A binder for this site must cover exposed hydrophobic side chains while accommodating the charged groups around them. The target, a UPF0033 domain-containing protein from Alphaproteobacteria, presents a helix on which leucine and isoleucine lie among arginines and a glutamate, beside a loop that offers a tyrosine ring and backbone hydrogen bonds.

Target sequence: MDNIQELDARGYRCPLPVIRMEARLRRMAPGEKLLVRADDPVAALDIPHFCREAGHEALRRPDEGGPGAPVCVFLVTRGPNPA

Starting nanobody (VHH): QVQLQESGGGLVQPGGSLRLSCAASGFTFSDDYMYWVRQAPEKGLEWVSTINEDGSRTYYKDSVKGRFTVSRDNAKNTLYLQMNSLKPEDAAQYYCAKEDDGDGPNEEAFLEKAYRGQGTQVTVSS

Predicted starting complex, target first:
């Protein structure tokens, strides 16, 4: 089961990373995984918060990028709820 | 074959109201998130509002929260933006937009690559 989709939301300001993540997740089946990258500092809070409210699992992976331009990375598992 | 046509723009005084409409065709409107974007003279495209497929979630740029309301009528394939308490800084060409399936390198490229119509002009002057 190596079918992990990716969403690159670097260069987007909140709330657009979450909006784009939500739109993608609604087209995915429950249990499918999405690897999300974002570099707005607020996204590191918004992504797991949205996932908790929507019933998705968000696992934070090690940050990417450099010290002056960190990129948060989340492995998101699409939850069982339809919407 | 995606077609979007905005209407409802015009000239209003500060504090006035306008309701924009966007007629959609060439895709399954009810399956897509829809966006409102705007462009003021000599500026780039600016995200304004987003609405999910059934209208259960809406998002707004901070400067328009409480003044603008996005809605959709999926039976009529129509997107709306109700704009109240208009300010001079709201003057712009307004576009409805739908995502072009791909990731862009950044927000500006995403907005530029999105499908959008010819836009409708909103002018705010006393």
């Amino acid at each position: 089961m190596d079918n992990i989709q990716e969403l690159d939301a670097r260069g987007y300001r909140c709330p657009l990373p979450v909006i784009r993540m939500e739109a993608r997740l609604r087209r995915m089946a429950p249990g499918e995984k999405l690897l999300v990258r974002a570099d707005d500092p607020v996204a590191a809070l918004d992504i797991p918060h949205f996932c908790r409210e929507a019933g998705h699992e968000a696992l934070r992976r090690p940050d990417e990028g450099g010290p002056g331009a960190p990129v948060c990375v989340f492995l998101v598992t699409r939850g069982p709820n339809p919407a | 074959q995606v077609q979007l046509q905005e209407s409802g723009g015009g000239l209003v005084q500060p504090g006035g109201s306008l309701r924009l409409s966007c007629a959609a065709s060439g895709f399954t409107f009810s399956d897509d998130y829809m966006y409102w974007v705007r462009q003021a003279p000599e500026k780039g495209l600016e995200w304004v509002s987003t609405i999910n497929e059934d209208g259960s979630r809406t998002y707004y740029k901070d400067s328009v929260k409480g003044r603008f309301t996005v809605s959709r009528d999926n039976a009529k394939n129509t997107l709306y933006l109700q704009m109240n308490s208009l300010k001079p800084e709201d003057a712009a060409q307004y576009y409805c937009a739908k995502e072009d399936d791909g990731d862009g390198p950044n927000e500006e490229a995403f907005l530029e690559k999105a499908y959008r119509g010819q836009g409708t002009q909103v002018t705010v002057s006393s």

All structures and outcomes are computed rather than measured, with changes in binding read from how a structure prediction model scores each mutant's interface. Residues are numbered sequentially along each chain, not by an antibody scheme.

In the starting design, binder residues Y33, Y35, W47, T50 and Y59 gather around target I19. In CDR2, E53 pairs with target R26 and R57 with target E22, while CDR3 reaches the target loop from G11 to R13. Each mutation is made in the binder, on the best design so far.

N106D, in CDR3, is expected to make little difference. Aspartate keeps the asparagine's contact with target G11 and adds a backbone hydrogen bond to target Y12. The two side chains are nearly identical in shape, which may explain the tolerance. The starting design stays.

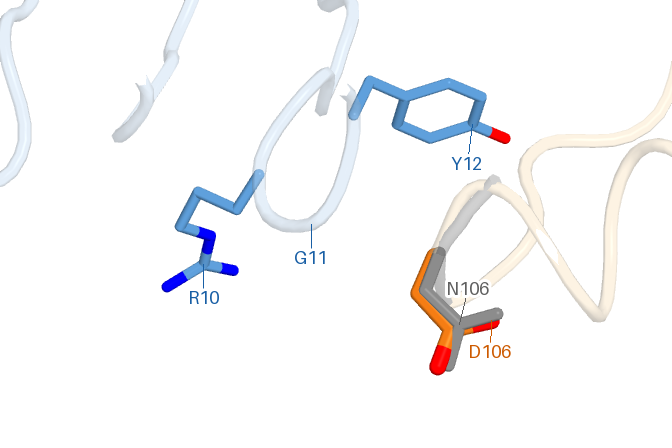
N106D near target R10, G11 and Y12, with the old side chain gray, the new one orange and target residues blue. Throughout, dashed lines are the polar contacts of just the one model drawn; only those that persist from model to model count as bonds in the text.

G102P, also in CDR3, leaves the score about level and is not kept. Glycine only grazes target R20, whereas proline makes a backbone hydrogen bond to target R24. Binder D103 meanwhile loses its salt bridge to target R20, so gain and loss may cancel.

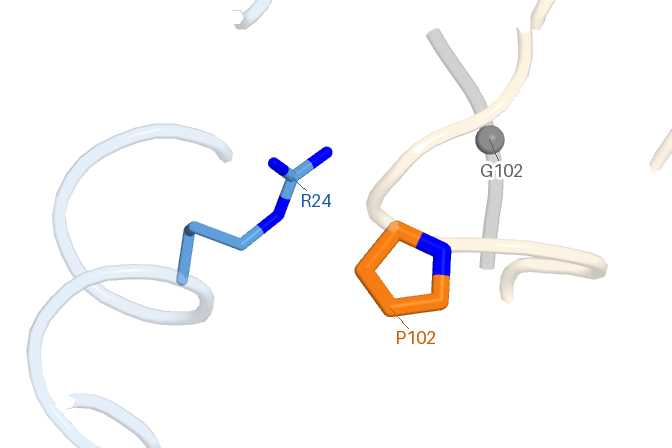
G102P and target R24, with the old binder laid onto the new pose.

The CDR1 mutant Y35L is expected to bind about as well as the start, and Y35 stays. Tyrosine rests against target I19, while the shorter leucine makes no lasting contact with the target. Other binder residues may cover I19 well enough without it.

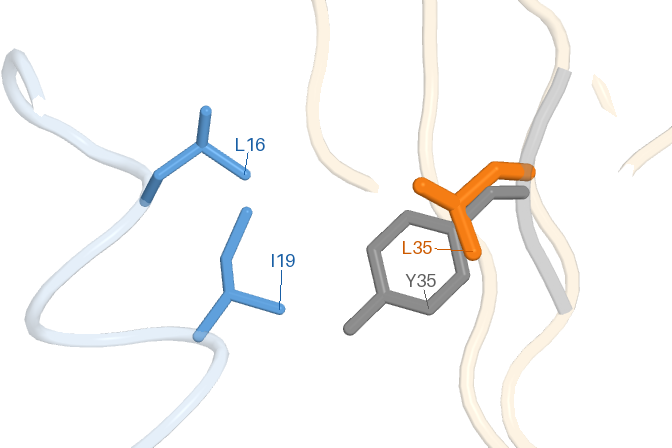
Y35L beside target L16 and I19.

In CDR2, R57H is expected neither to help nor to hurt. Arginine forms a salt bridge with target E22 and leans on target F50; histidine offers only a hydrogen bond to E22. That polar link appears sufficient but brings no advantage, so arginine remains.

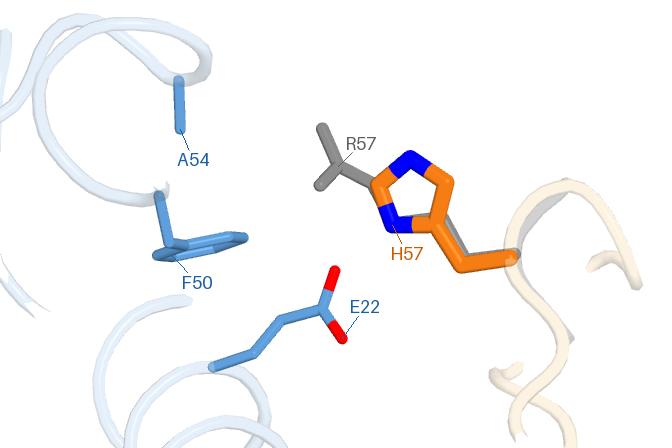
R57H with target E22, F50 and A54.

D103Y, in CDR3, scores much like the start and is set aside. Salt bridges to target R20 and R24 give way to a faint contact with target Q5, and the binder shifts, losing contacts from N106 and E107 to the target loop. Binder E99 and D101 now pair with target R20 and R27 respectively, perhaps in compensation.

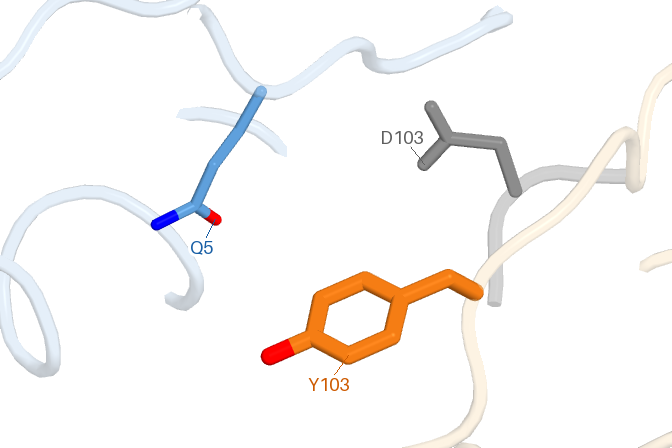
D103Y and target Q5, with the old binder superposed on the new pose.

The CDR3 mutation F110Y is expected to hurt, and is dropped. The ring still lies against target Y12 and now meets target R20, but the pose moves. Binder N106 leaves target G11, and binder E107 loses both its backbone hydrogen bond to G11 and its packing with Y12. Accommodating the hydroxyl may be costly, although D103Y undergoes a similar rearrangement without penalty.

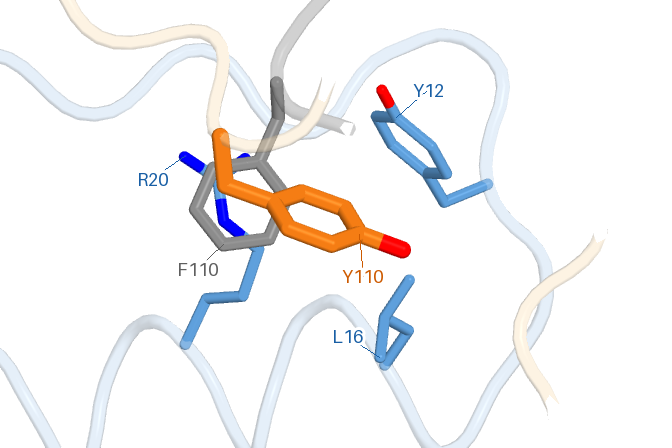
F110Y among target Y12, L16 and R20, with the old binder overlaid on the new pose.

With E53Y in CDR2, predicted binding hardly changes, so glutamate stays. Tyrosine trades the salt bridge to target R26 for packing against R26 and target A83, plus a hydrogen bond to the A83 backbone. Binder D31 takes over the pairing with R26, which may preserve the balance.

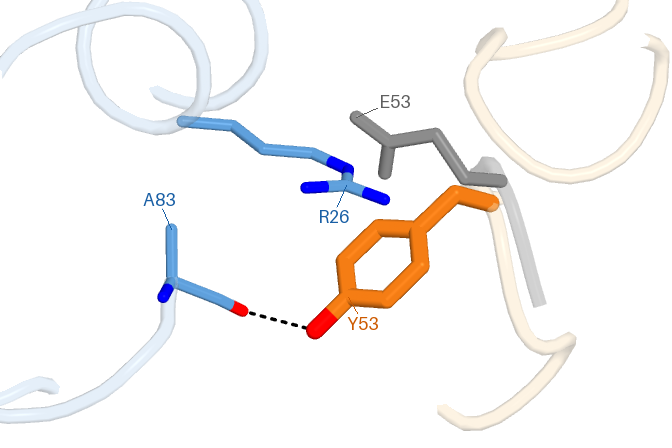
E53Y beside target R26 and A83.

Y35F, in CDR1, is inferior by the score and is not adopted. Both rings touch target I19, and only the hydroxyl is removed. Since leucine also lacks that group and is tolerated, the contacts do not explain the loss.

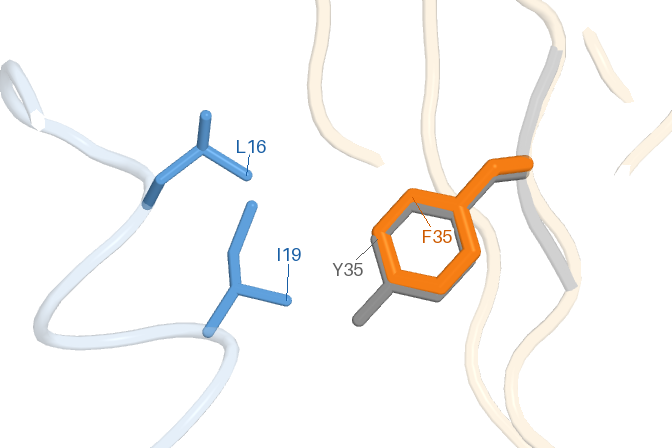
Y35F near target L16 and I19.

Y33S, also in CDR1, is expected to help and becomes the best design so far. Tyrosine spreads across target I19, E22, A23 and R26 and hydrogen bonds to E22, whereas serine merely brushes A23. Binder N52 now forms its own hydrogen bond to E22. Removing the ring may let CDR2 settle against the helix, a reminder that extensive contact need not mean a good fit.

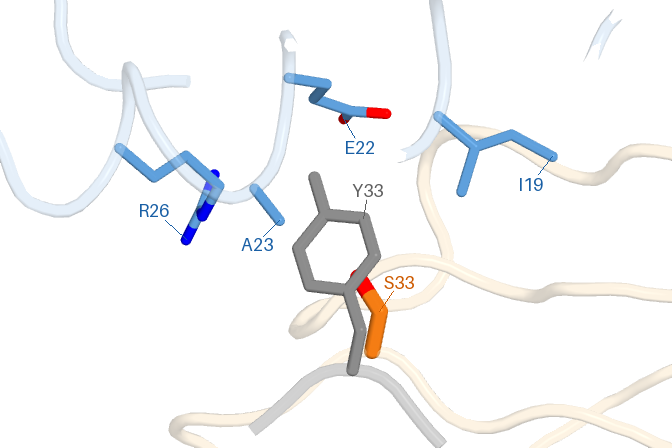
Y33S with target I19, E22, A23 and R26.

Adding G104P in CDR3 gives a mutant that is superior by the score, and both mutations are carried forward. The backbone hydrogen bond to target Y12 persists, and binder E99 gains a salt bridge to target R20. Proline restricts a backbone that glycine leaves flexible, so it may hold the loop in a shape suited to the site.

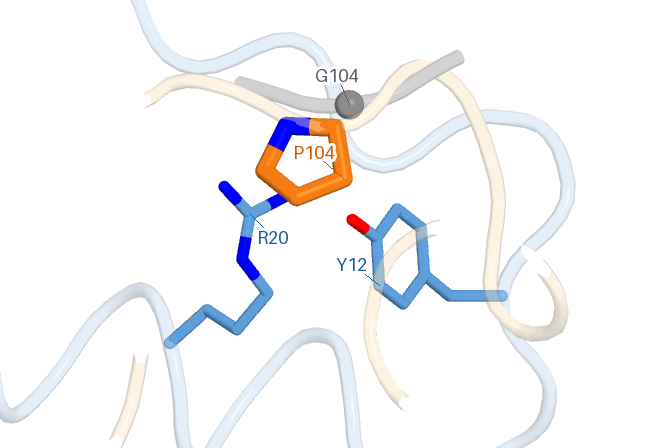
G104P near target Y12 and R20.

The CDR3 mutant F110V is expected to be a far weaker binder and is discarded. Phenylalanine in the best design so far sits against target Y12 and R20; with valine, the model cannot place the binder reliably. The short, branched side chain probably cannot fill that space.

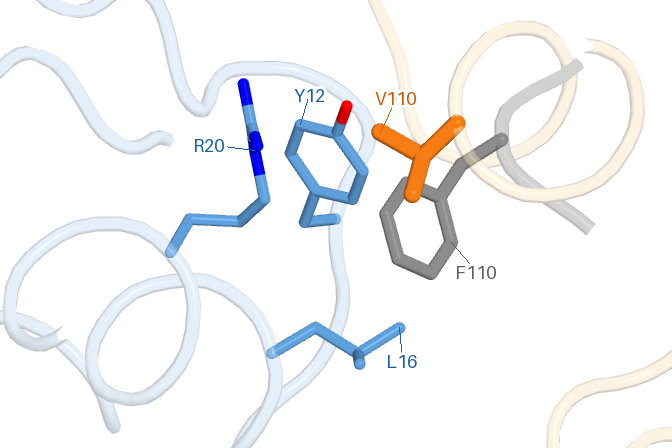
F110V with target Y12, L16 and R20.

Reversing a CDR3 charge with D103K is expected to hurt greatly, so aspartate stays. D103 pairs with target R20, while the lysine mutant yields no dependable complex. Because uncharged tyrosine is tolerated here in the starting design, repulsion from the target's arginines is a likelier cause than the lost salt bridge alone.

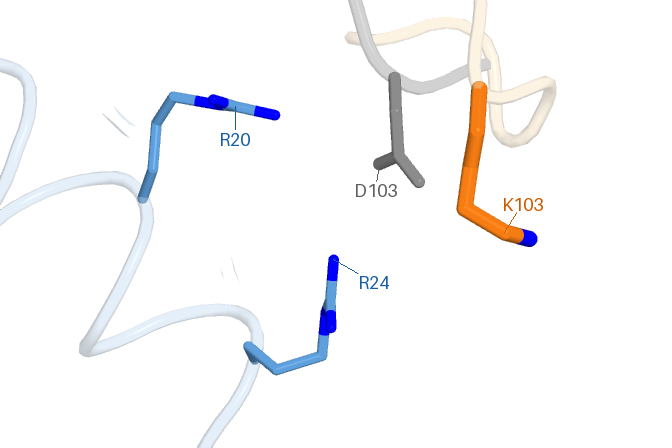
D103K near target R20 and R24, with the mutant laid onto the earlier design's pose.

F110M scores on a par with the best design so far and does not replace it. Methionine keeps the contact with target Y12 and touches target L16 in place of R20. A long, nonpolar side chain can apparently stand in for the aromatic ring.

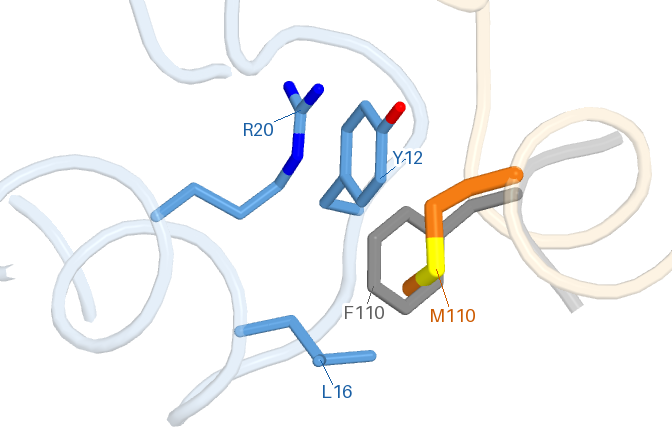
F110M among target Y12, L16 and R20.

By the score, the CDR3 mutant P105W is far inferior, and it is rejected. Proline only skims target R10 and Y12, yet with tryptophan the binding mode becomes uncertain. The proline may serve mainly to shape the loop, or the indole may be too bulky to fit.

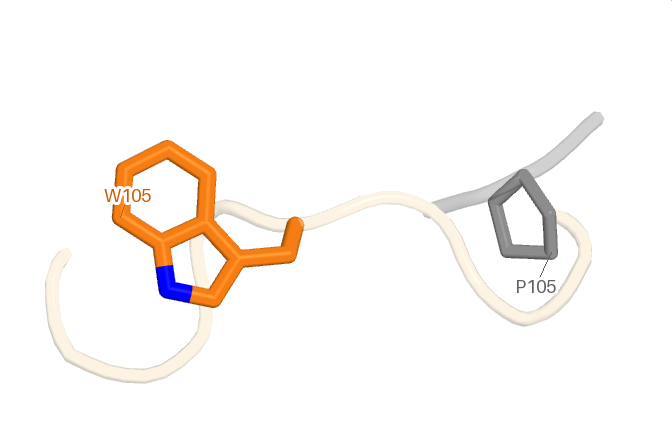
P105W, with the mutant placed on the earlier design's pose and no target residue near enough to draw.

E53D, in CDR2, is expected to give a stronger binder and joins Y33S and G104P. Both acids touch target R26 and form a salt bridge with it, and binder R57 gains packing against target E22. The shorter side chain may seat CDR2 more snugly, though the contacts change too little to be sure.

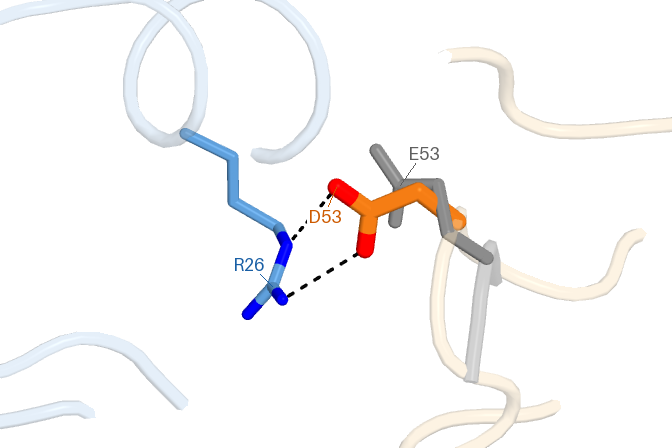
E53D beside target R26.

N106F, in CDR3, is expected to hurt badly and is not retained. Asparagine touches target G11 and makes a backbone hydrogen bond to target Y12; phenylalanine instead lies across target Y12, L16, I19 and R20. The ring may pull CDR3 out of its fit with the target loop, a cost that a new salt bridge from binder D32 to target R27 does not repay.

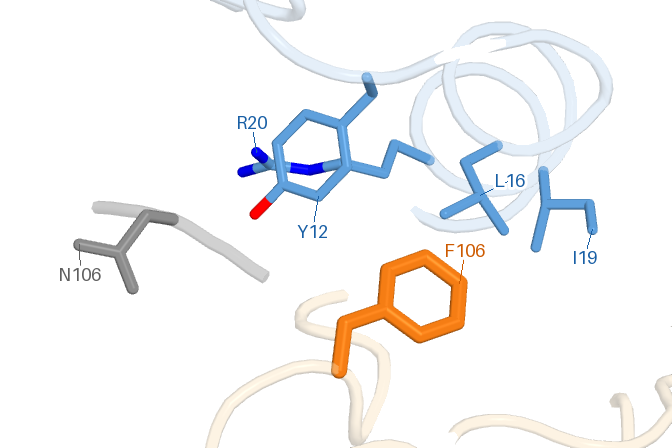
N106F with target Y12, L16, I19 and R20, the old binder laid onto the new pose.

P104Y is expected to make a weaker binder, so proline stays in CDR3. Tyrosine makes only glancing contact with target D8, Y12 and R20. Binder positions 104 and 106 lose their backbone hydrogen bonds to Y12, and binder D103 loses its salt bridge to R20. New polar contacts from binder D101 and G102 seem not to offset the loss of proline's restraint.

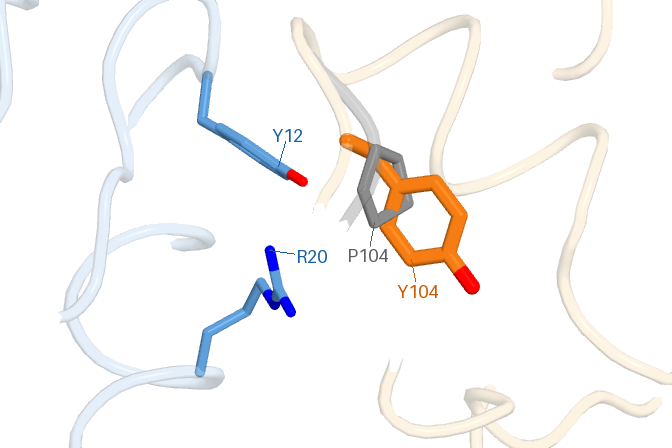
P104Y near target Y12 and R20.

The best design overall carries Y33S, G104P and E53D. It is expected to be a far stronger binder than the start, and its interface is predicted with confidence.

Final sequence: QVQLQESGGGLVQPGGSLRLSCAASGFTFSDDSMYWVRQAPEKGLEWVSTINDDGSRTYYKDSVKGRFTVSRDNAKNTLYLQMNSLKPEDAAQYYCAKEDDGDPPNEEAFLEKAYRGQGTQVTVSS

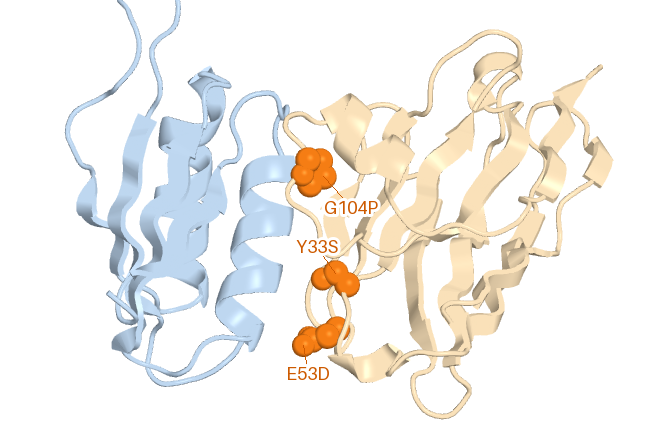
The final complex, with the target pale blue, the binder pale orange and the side chains of Y33S, G104P and E53D as orange spheres.

Against this target, the predictions favor a hydrophobic center bordered by complementary polar groups. Binder Y35, W47, T50 and Y59 cover target I19, while binder N52, R57 and Y59 engage target E22. Acids meet the arginines, with binder D53 and D54 at target R26 and binder E99 and D103 at target R20. Binder P104, N106 and E107 hold the target loop through backbone hydrogen bonds, and binder F110 rests on target Y12 and R20.

Among the binder side chains tried, the predictions prefer a small one at 33, a short acid at 53, prolines at 104 and 105, a compact polar residue at 106, and phenylalanine or methionine at 110. They disfavor a positive charge at 103, bulky aromatics at 104 to 106, valine or tyrosine at 110, and phenylalanine at 35. Loop shape and well-placed charge appear to count for more here than added contact area.